Mutating a nanobody against a bacterial ParE-like toxin

The starting design was a 114-residue nanobody, modelled with all three CDR loops and part of its framework against a ParE-like toxin domain protein from a bacterial type II toxin-antitoxin system.

Target sequence: MVYELKALPKFLRQFGKFSPADQNRVREELRKIAADPSAGHVKKGPLAGIRVHKWKLKHQLYLIAYETDKKAKTIFIYALSTHEGFYKALQRYV

Starting nanobody: DVQLQESGGGLVQAGGSLRLSCAASGSLSSMFLVGWWRQAPGKEREFVARITPGGLTKLADSVKGRFTISIDSAENTLALQMNRLKPEDTAVYYCFALDGGDYWGQGTQVTVSS

The predicted pose of the binder on its target:
């Protein structure tokens, strides 16, 4: 099954802050999510259903947070952040 | 900084309904997620429901089928419709938002009498 990716406003704002070269790398990571959406790390509790894809860029660990709606065949791309920033707040709710 | 303010709490008999609202100073639809938690006397705060900007919801097993969560984008409010209330639903209910940090309201008391 092929899922449609829908990038949400928070992700798009974060994505826009990257250089064109780094944006190409983010697109590669999105293709990995599309190829195997079940591979991302599953969260629990209030974050249940939300998965996290981890990857490195220039010595920095990054995350893409996403959620798959199997019924609509859509992957919502919620956020793109460093591991230390947004993700630290998320860890409080596992 | 987002400020959250709950309303709609009160005393209701078992089997009754209440609708909680949460007003926010910032756009709720631009948050990573928004939702509701509750804390009964002597217990830990527990998850009730959340909604993401994609419109996908998650409810705690104890409230599935009875509670509904929604966002009114025009009024910038988060709502929790609570139906078929039970005494065990008695708690302080907190509005919650997550976006780079966590934001909490001050809470509204819901008391369900038998």
């Amino acid at each position: 099954m092929v899922y449609e990716l829908k990038a949400l406003p928070k992700f798009l704002r974060q994505f826009g802050k990257f250089s064109p070269a780094d944006q190409n790398r983010v697109r590669e990571e999105l293709r990995k999510i599309a190829a195997d959406p079940s591979a991302g790390h599953v969260k629990k509790g209030p974050l249940a259903g939300i998965r996290v894809h981890k990857w490195k860029l220039k010595h920095q660990l990054y995350l893409i947070a996403y959620e798959t709606d199997k019924k609509a065949k859509t992957i919502f791309i919620y956020a793109l952040s460093t591991h230390e920033g947004f993700y630290k707040a998320l860890q409080r709710y596992v | 900084d987002v400020q959250l303010q709950e309303s709609g709490g009160g005393l209701v008999q078992a089997g009754g309904s209440l609708r909680l609202s949460c007003a926010a100073s910032g756009s709720l639809s631009s948050m990573f997620l928004v939702g509701w938690w509750r804390q009964a006397p002597g217990k830990e705060r527990e998850f009730v429901a959340r909604i993401t900007p994609g419109g996908l919801t998650k409810l705690a097993d104890s409230v599935k089928g009875r509670f509904t969560i929604s966002i009114d984008s025009a009024e910038n409010t988060l709502a929790l419709q609570m139906n078929r209330l039970k005494p065990e639903d008695t708690a302080v209910y907190y509005c919650f938002a997550l976006d780079g940090g966590d934001y909490w309201g001050q809470g509204t008391q819901v008391t369900v009498s038998s």

Every structure and change in binding described here was predicted, and none was measured. Residues are numbered sequentially along each chain, without an antibody numbering scheme, and all mutations were in the nanobody.

In CDR1, F32 sat in a hydrophobic patch formed by target I50, A65, Y78, F86 and L90. In CDR2, R50 hydrogen-bonded to the backbone of target P46 and A48 and formed a salt bridge with target E67, while the nanobody's T52, P53 and L56 lay around target Y78 and F76. Framework residues W37 and F47 rested against target P46. In CDR3, F96 and L98 met target Y93, and D99 and D102 paired with target K10 and R92, respectively. This design was the first running best.

The first mutation, G54→W in CDR2, ranked worse than the start. The glycine had only grazed target L8, F76 and Y78, and with tryptophan there the nanobody could not be placed reliably. The large ring may have lacked room, or the loop may have needed glycine's backbone freedom.

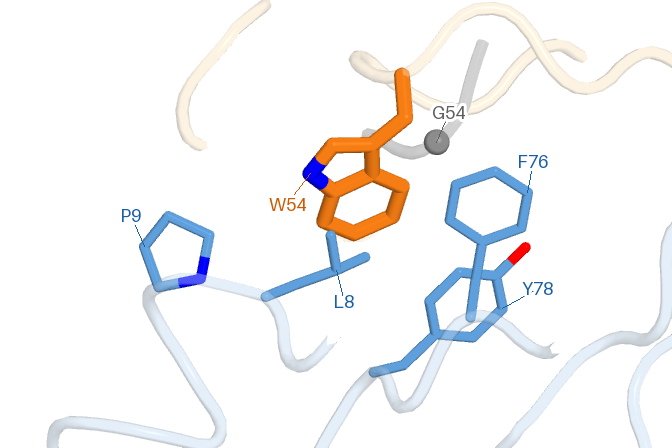
G54→W beside target L8, F76 and Y78, with the old side chain in gray, the new one in orange and target residues in blue. Dashes in these pictures mark polar contacts in a single prediction; a bond that most other predictions lack is treated as absent in the text.

F32→L was predicted to be neutral, so phenylalanine stayed. Leucine still reached target Y78, F86 and L90, although it lost I50 and A65. A somewhat smaller hydrophobic side chain apparently covered enough of the patch to substitute for the ring.

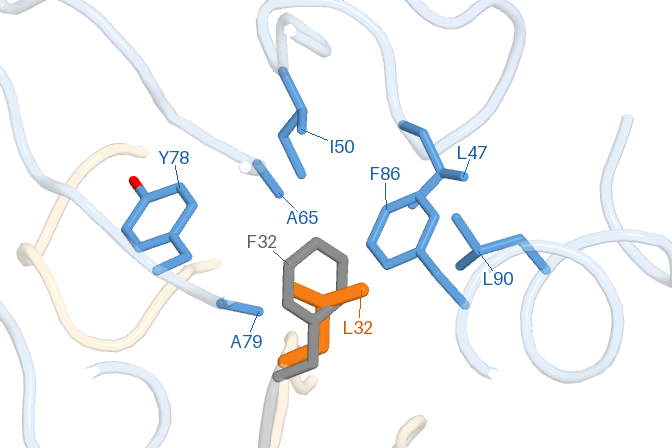
F32→L among target I50, A65, Y78, F86 and L90.

With F32→R, the design was far less likely to bind, by the model. The ring's hydrophobic contacts gave way to a complex with no dependable arrangement. Burying a charge among nonpolar side chains is costly, which probably made arginine a poor match.

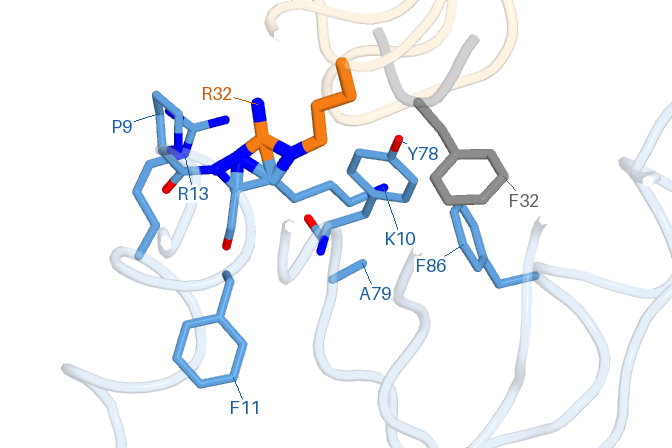
F32→R with target K10, R13, Y78 and F86.

R50→S ranked far worse than the running best. Arginine had lain against target P46, bonded to that loop's backbone and paired with target E67, whereas the serine design had no convincing fit. Serine is uncharged and was probably too short to reach those partners.

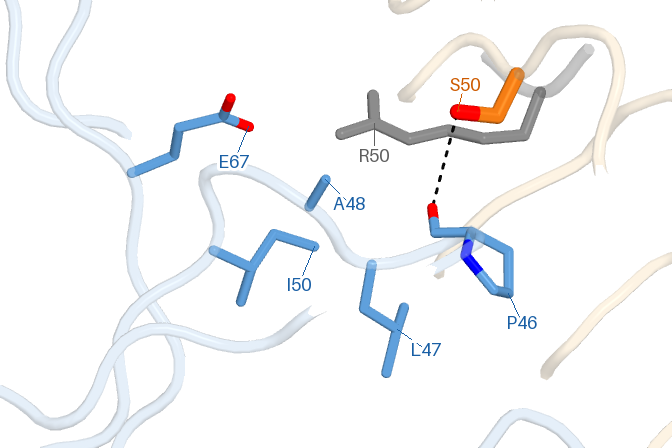
R50→S near target P46, A48 and E67.

R50→W was predicted to diminish binding sharply, and its position on the target was uncertain. Tryptophan offers bulk, but it has neither arginine's charge nor its fan of hydrogen-bond donors. Size alone seemed unable to replace the polar contacts with the target loop.

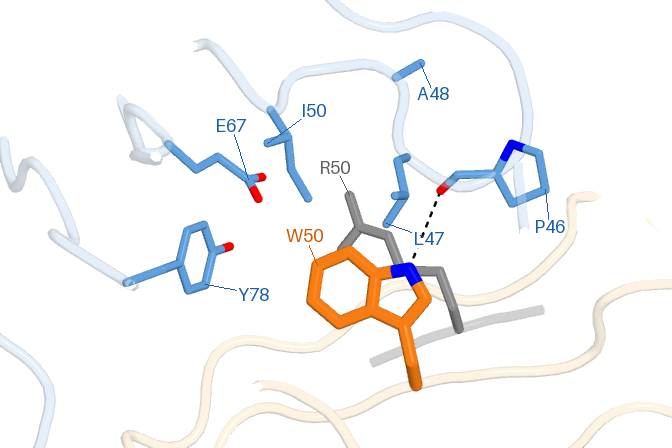
R50→W near target P46, A48, E67 and Y78.

K58→L in CDR2 left the modelled interaction about as strong as before and was not kept. Lysine had leaned on target A48, while leucine met target P46. Elsewhere, nanobody L33 gained contact with target L47, and nanobody R50 lost its packing against target P46. These gains and losses may have cancelled.

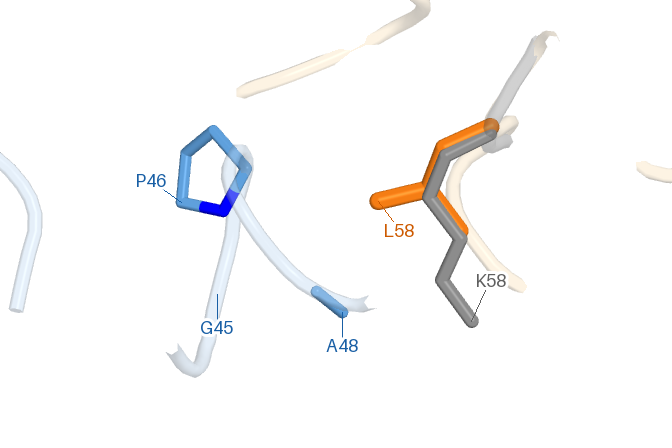
K58→L beside target G45, P46 and A48.

T52→M was predicted to boost binding, and this design became the running best. Threonine had touched target Y78 and hydrogen-bonded to it. Methionine gave up that bond but kept the contact and extended to target I50. Nanobody F32 also gained contact with target A79, and nanobody D102 settled against target R92. A longer, flexible nonpolar side chain seemed to suit this edge of the hydrophobic patch better than a hydroxyl did.

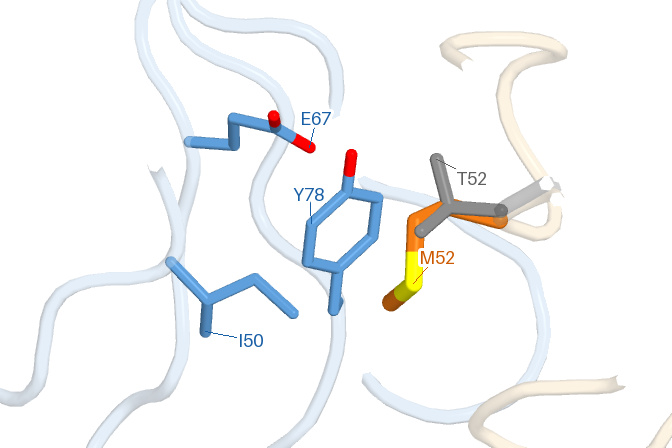
T52→M with target I50, E67 and Y78.

K58→L, now made alongside M52, ranked better and was carried forward. The lysine had only brushed target A48, and leucine again rested on target P46, while nanobody F32 lost touch with target I50. Trading a marginal contact for a nonpolar one may have helped, although the contacts do not fully explain the difference from the earlier attempt. A mutation's predicted effect can depend on the design that receives it.

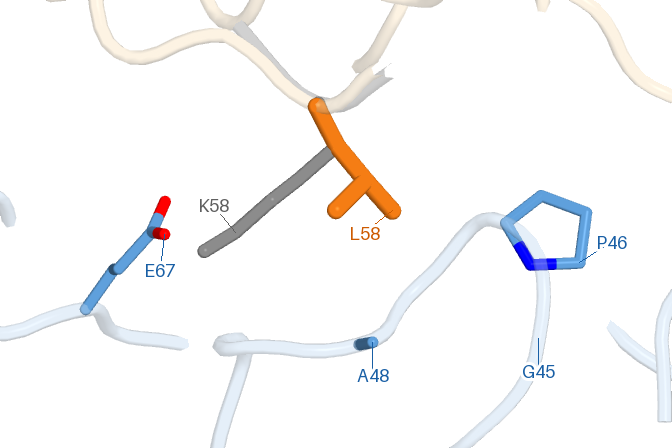
K58→L with target G45, P46, A48 and E67.

G100→Y in CDR3 ranked about level with the running best and was set aside. Glycine had made only glancing contact with target K10 and A89. Tyrosine formed a hydrogen bond to target Q14, and nanobody F32 regained target I50. A new hydrogen bond often just replaces one to water, which might explain the lack of benefit.

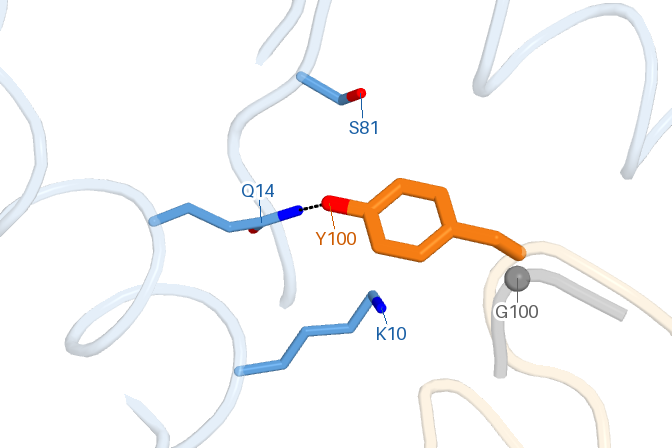
G100→Y near target K10, Q14 and S81.

With F32→V, the modelled interaction got weaker. Phenylalanine had contacted target K10, A65, Y78, A79, F86 and L90, and valine retained only K10. Taken with the leucine result, this suggested that the position needed reach as well as hydrophobicity.

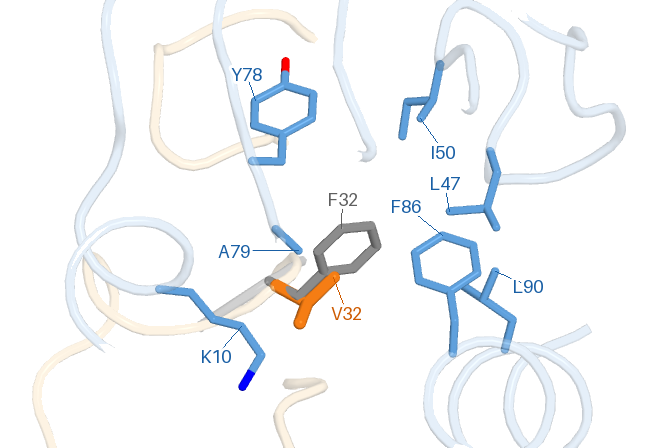
F32→V among target K10, Y78, A79, F86 and L90.

S30→D in CDR1 made little predicted difference, and serine remained. A hydrogen bond from the serine's backbone to target R13 was replaced by a salt bridge and close contact with the same arginine. One polar interaction seemed to be worth about as much as the other.

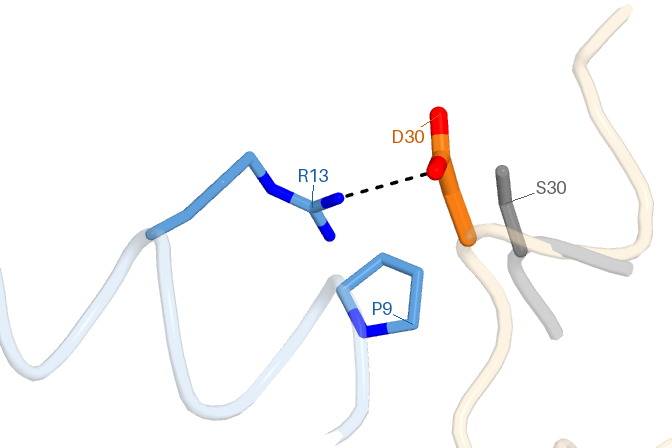
S30→D beside target P9 and R13.

R50→L was predicted to be strongly deleterious. In the running best, arginine no longer showed its salt bridge but still hydrogen-bonded to the backbone of target P46 and A48. A leucine side chain cannot donate such bonds, and the design found no reliable placement. This pointed to the bonds with the target backbone as arginine's likely main contribution.

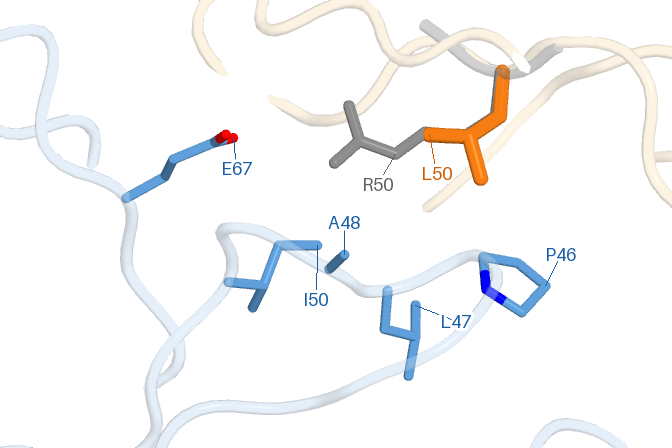
R50→L, laid onto the earlier design's pose, with target P46, A48 and E67.

G100→D made the nanobody more likely to bind, by the model, and joined M52 and L58 in the running best. Where glycine had skimmed target K10 and A89, aspartate formed a salt bridge with K10. Since tyrosine had been neutral here, the gain plausibly came from placing a negative charge beside a basic part of the target.

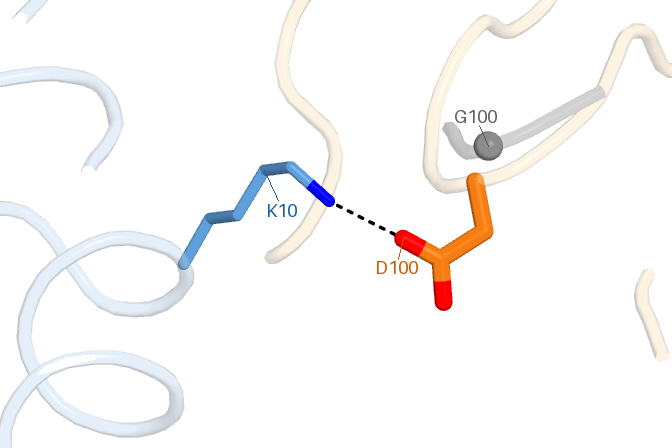
G100→D with target K10.

L58→W ranked worse, so leucine was retained. Tryptophan lay against target A48 instead of P46. Nanobody L33 and R50 gained contact with target P46, and nanobody F47 with target G45, so the added contacts were a poor guide to the outcome. The bulky ring may have fitted this loop less comfortably than leucine.

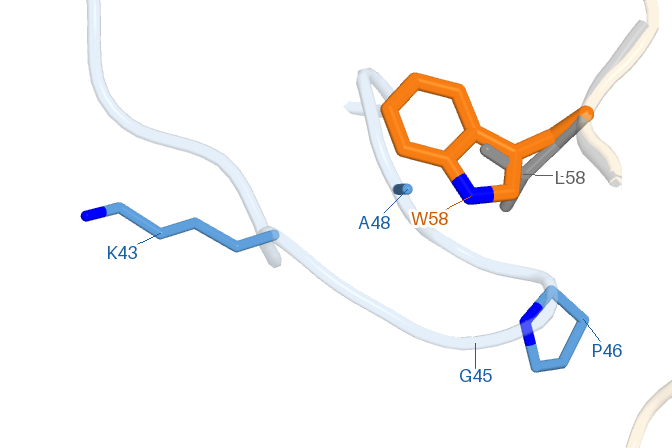
L58→W beside target K43, G45, P46 and A48.

For D102→E, the prediction was neutral, and aspartate stayed. Both acids formed a salt bridge with target R92, and glutamate also touched target Y93. With the charge pair preserved, the extra length appeared to matter little.

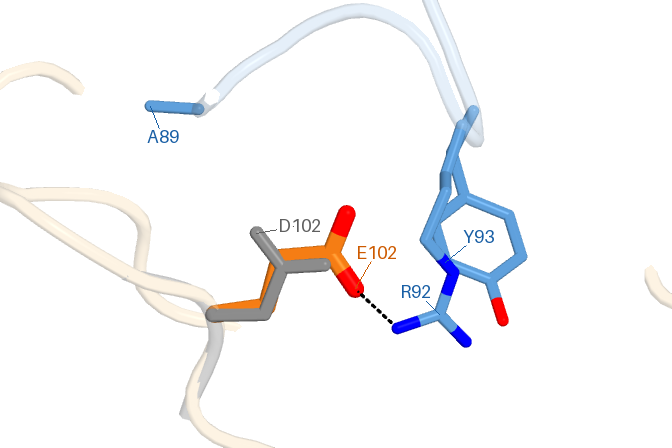
D102→E near target A89, R92 and Y93.

M31→L in CDR1 ranked about the same as the running best and was not adopted. Methionine had made no consistent contact, and leucine only just reached target K10. Nanobody D99 lost a salt bridge to target R13, with no evident net cost. Position 31 seemed peripheral to the interface.

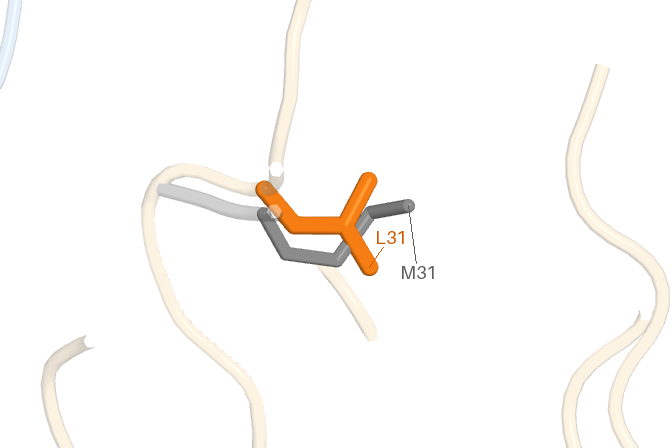
M31→L, with no target residue close enough to be drawn.

R50→A made the modelled interaction much weaker. Alanine removed the group that had hydrogen-bonded to the backbone of target P46 and A48, and no trustworthy complex emerged. As with serine, tryptophan and leucine, losing arginine's bonds to that loop was the likely cause.

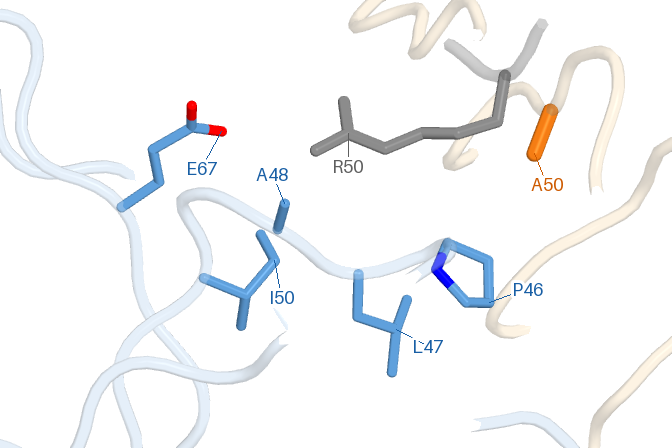
R50→A near target P46, A48 and E67.

The best design overall carried T52→M + K58→L + G100→D. It ranked far better than the start, and its interface was predicted with confidence.

Final nanobody: DVQLQESGGGLVQAGGSLRLSCAASGSLSSMFLVGWWRQAPGKEREFVARIMPGGLTLLADSVKGRFTISIDSAENTLALQMNRLKPEDTAVYYCFALDDGDYWGQGTQVTVSS

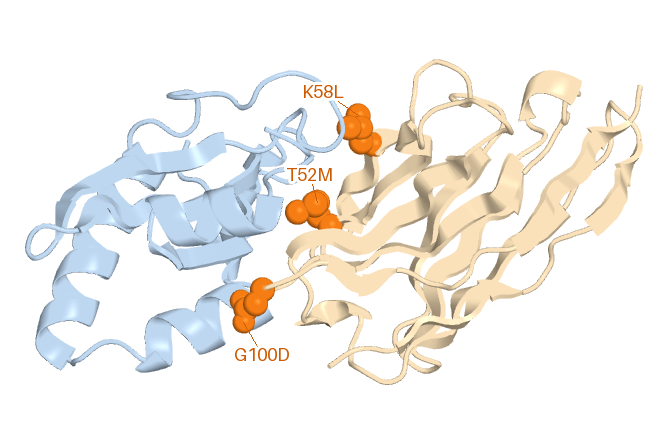
The whole final complex, with the target in pale blue, the nanobody in pale orange and the side chains from T52→M + K58→L + G100→D as orange spheres.

Against this target, the predictions favored keeping two nanobody anchors. One was arginine at position 50, bonded to the backbone of target P46 and A48, where every replacement tried ranked far worse. The other was a sizeable hydrophobic residue at position 32, either phenylalanine or leucine, reaching target Y78, F86 and L90.

Around those anchors, they favored methionine at nanobody position 52 against target I50 and Y78 and, with that methionine present, leucine at 58 against target P46. Nanobody W37 and F47 also stayed on that proline, and F96 and L98 on target Y93, though none of these was varied. In CDR3, acidic side chains matched the target's basic ones: D99 and D100 paired with target K10, and either acid at 102 paired with target R92.

The choices to avoid in the nanobody, by the model, were replacing R50, putting arginine or the shorter valine at 32, and introducing tryptophan at 54 or 58. Extra contacts alone did not ensure a better ranking, and the predicted gains came where a side chain's size and chemistry appeared to match the surface it faced.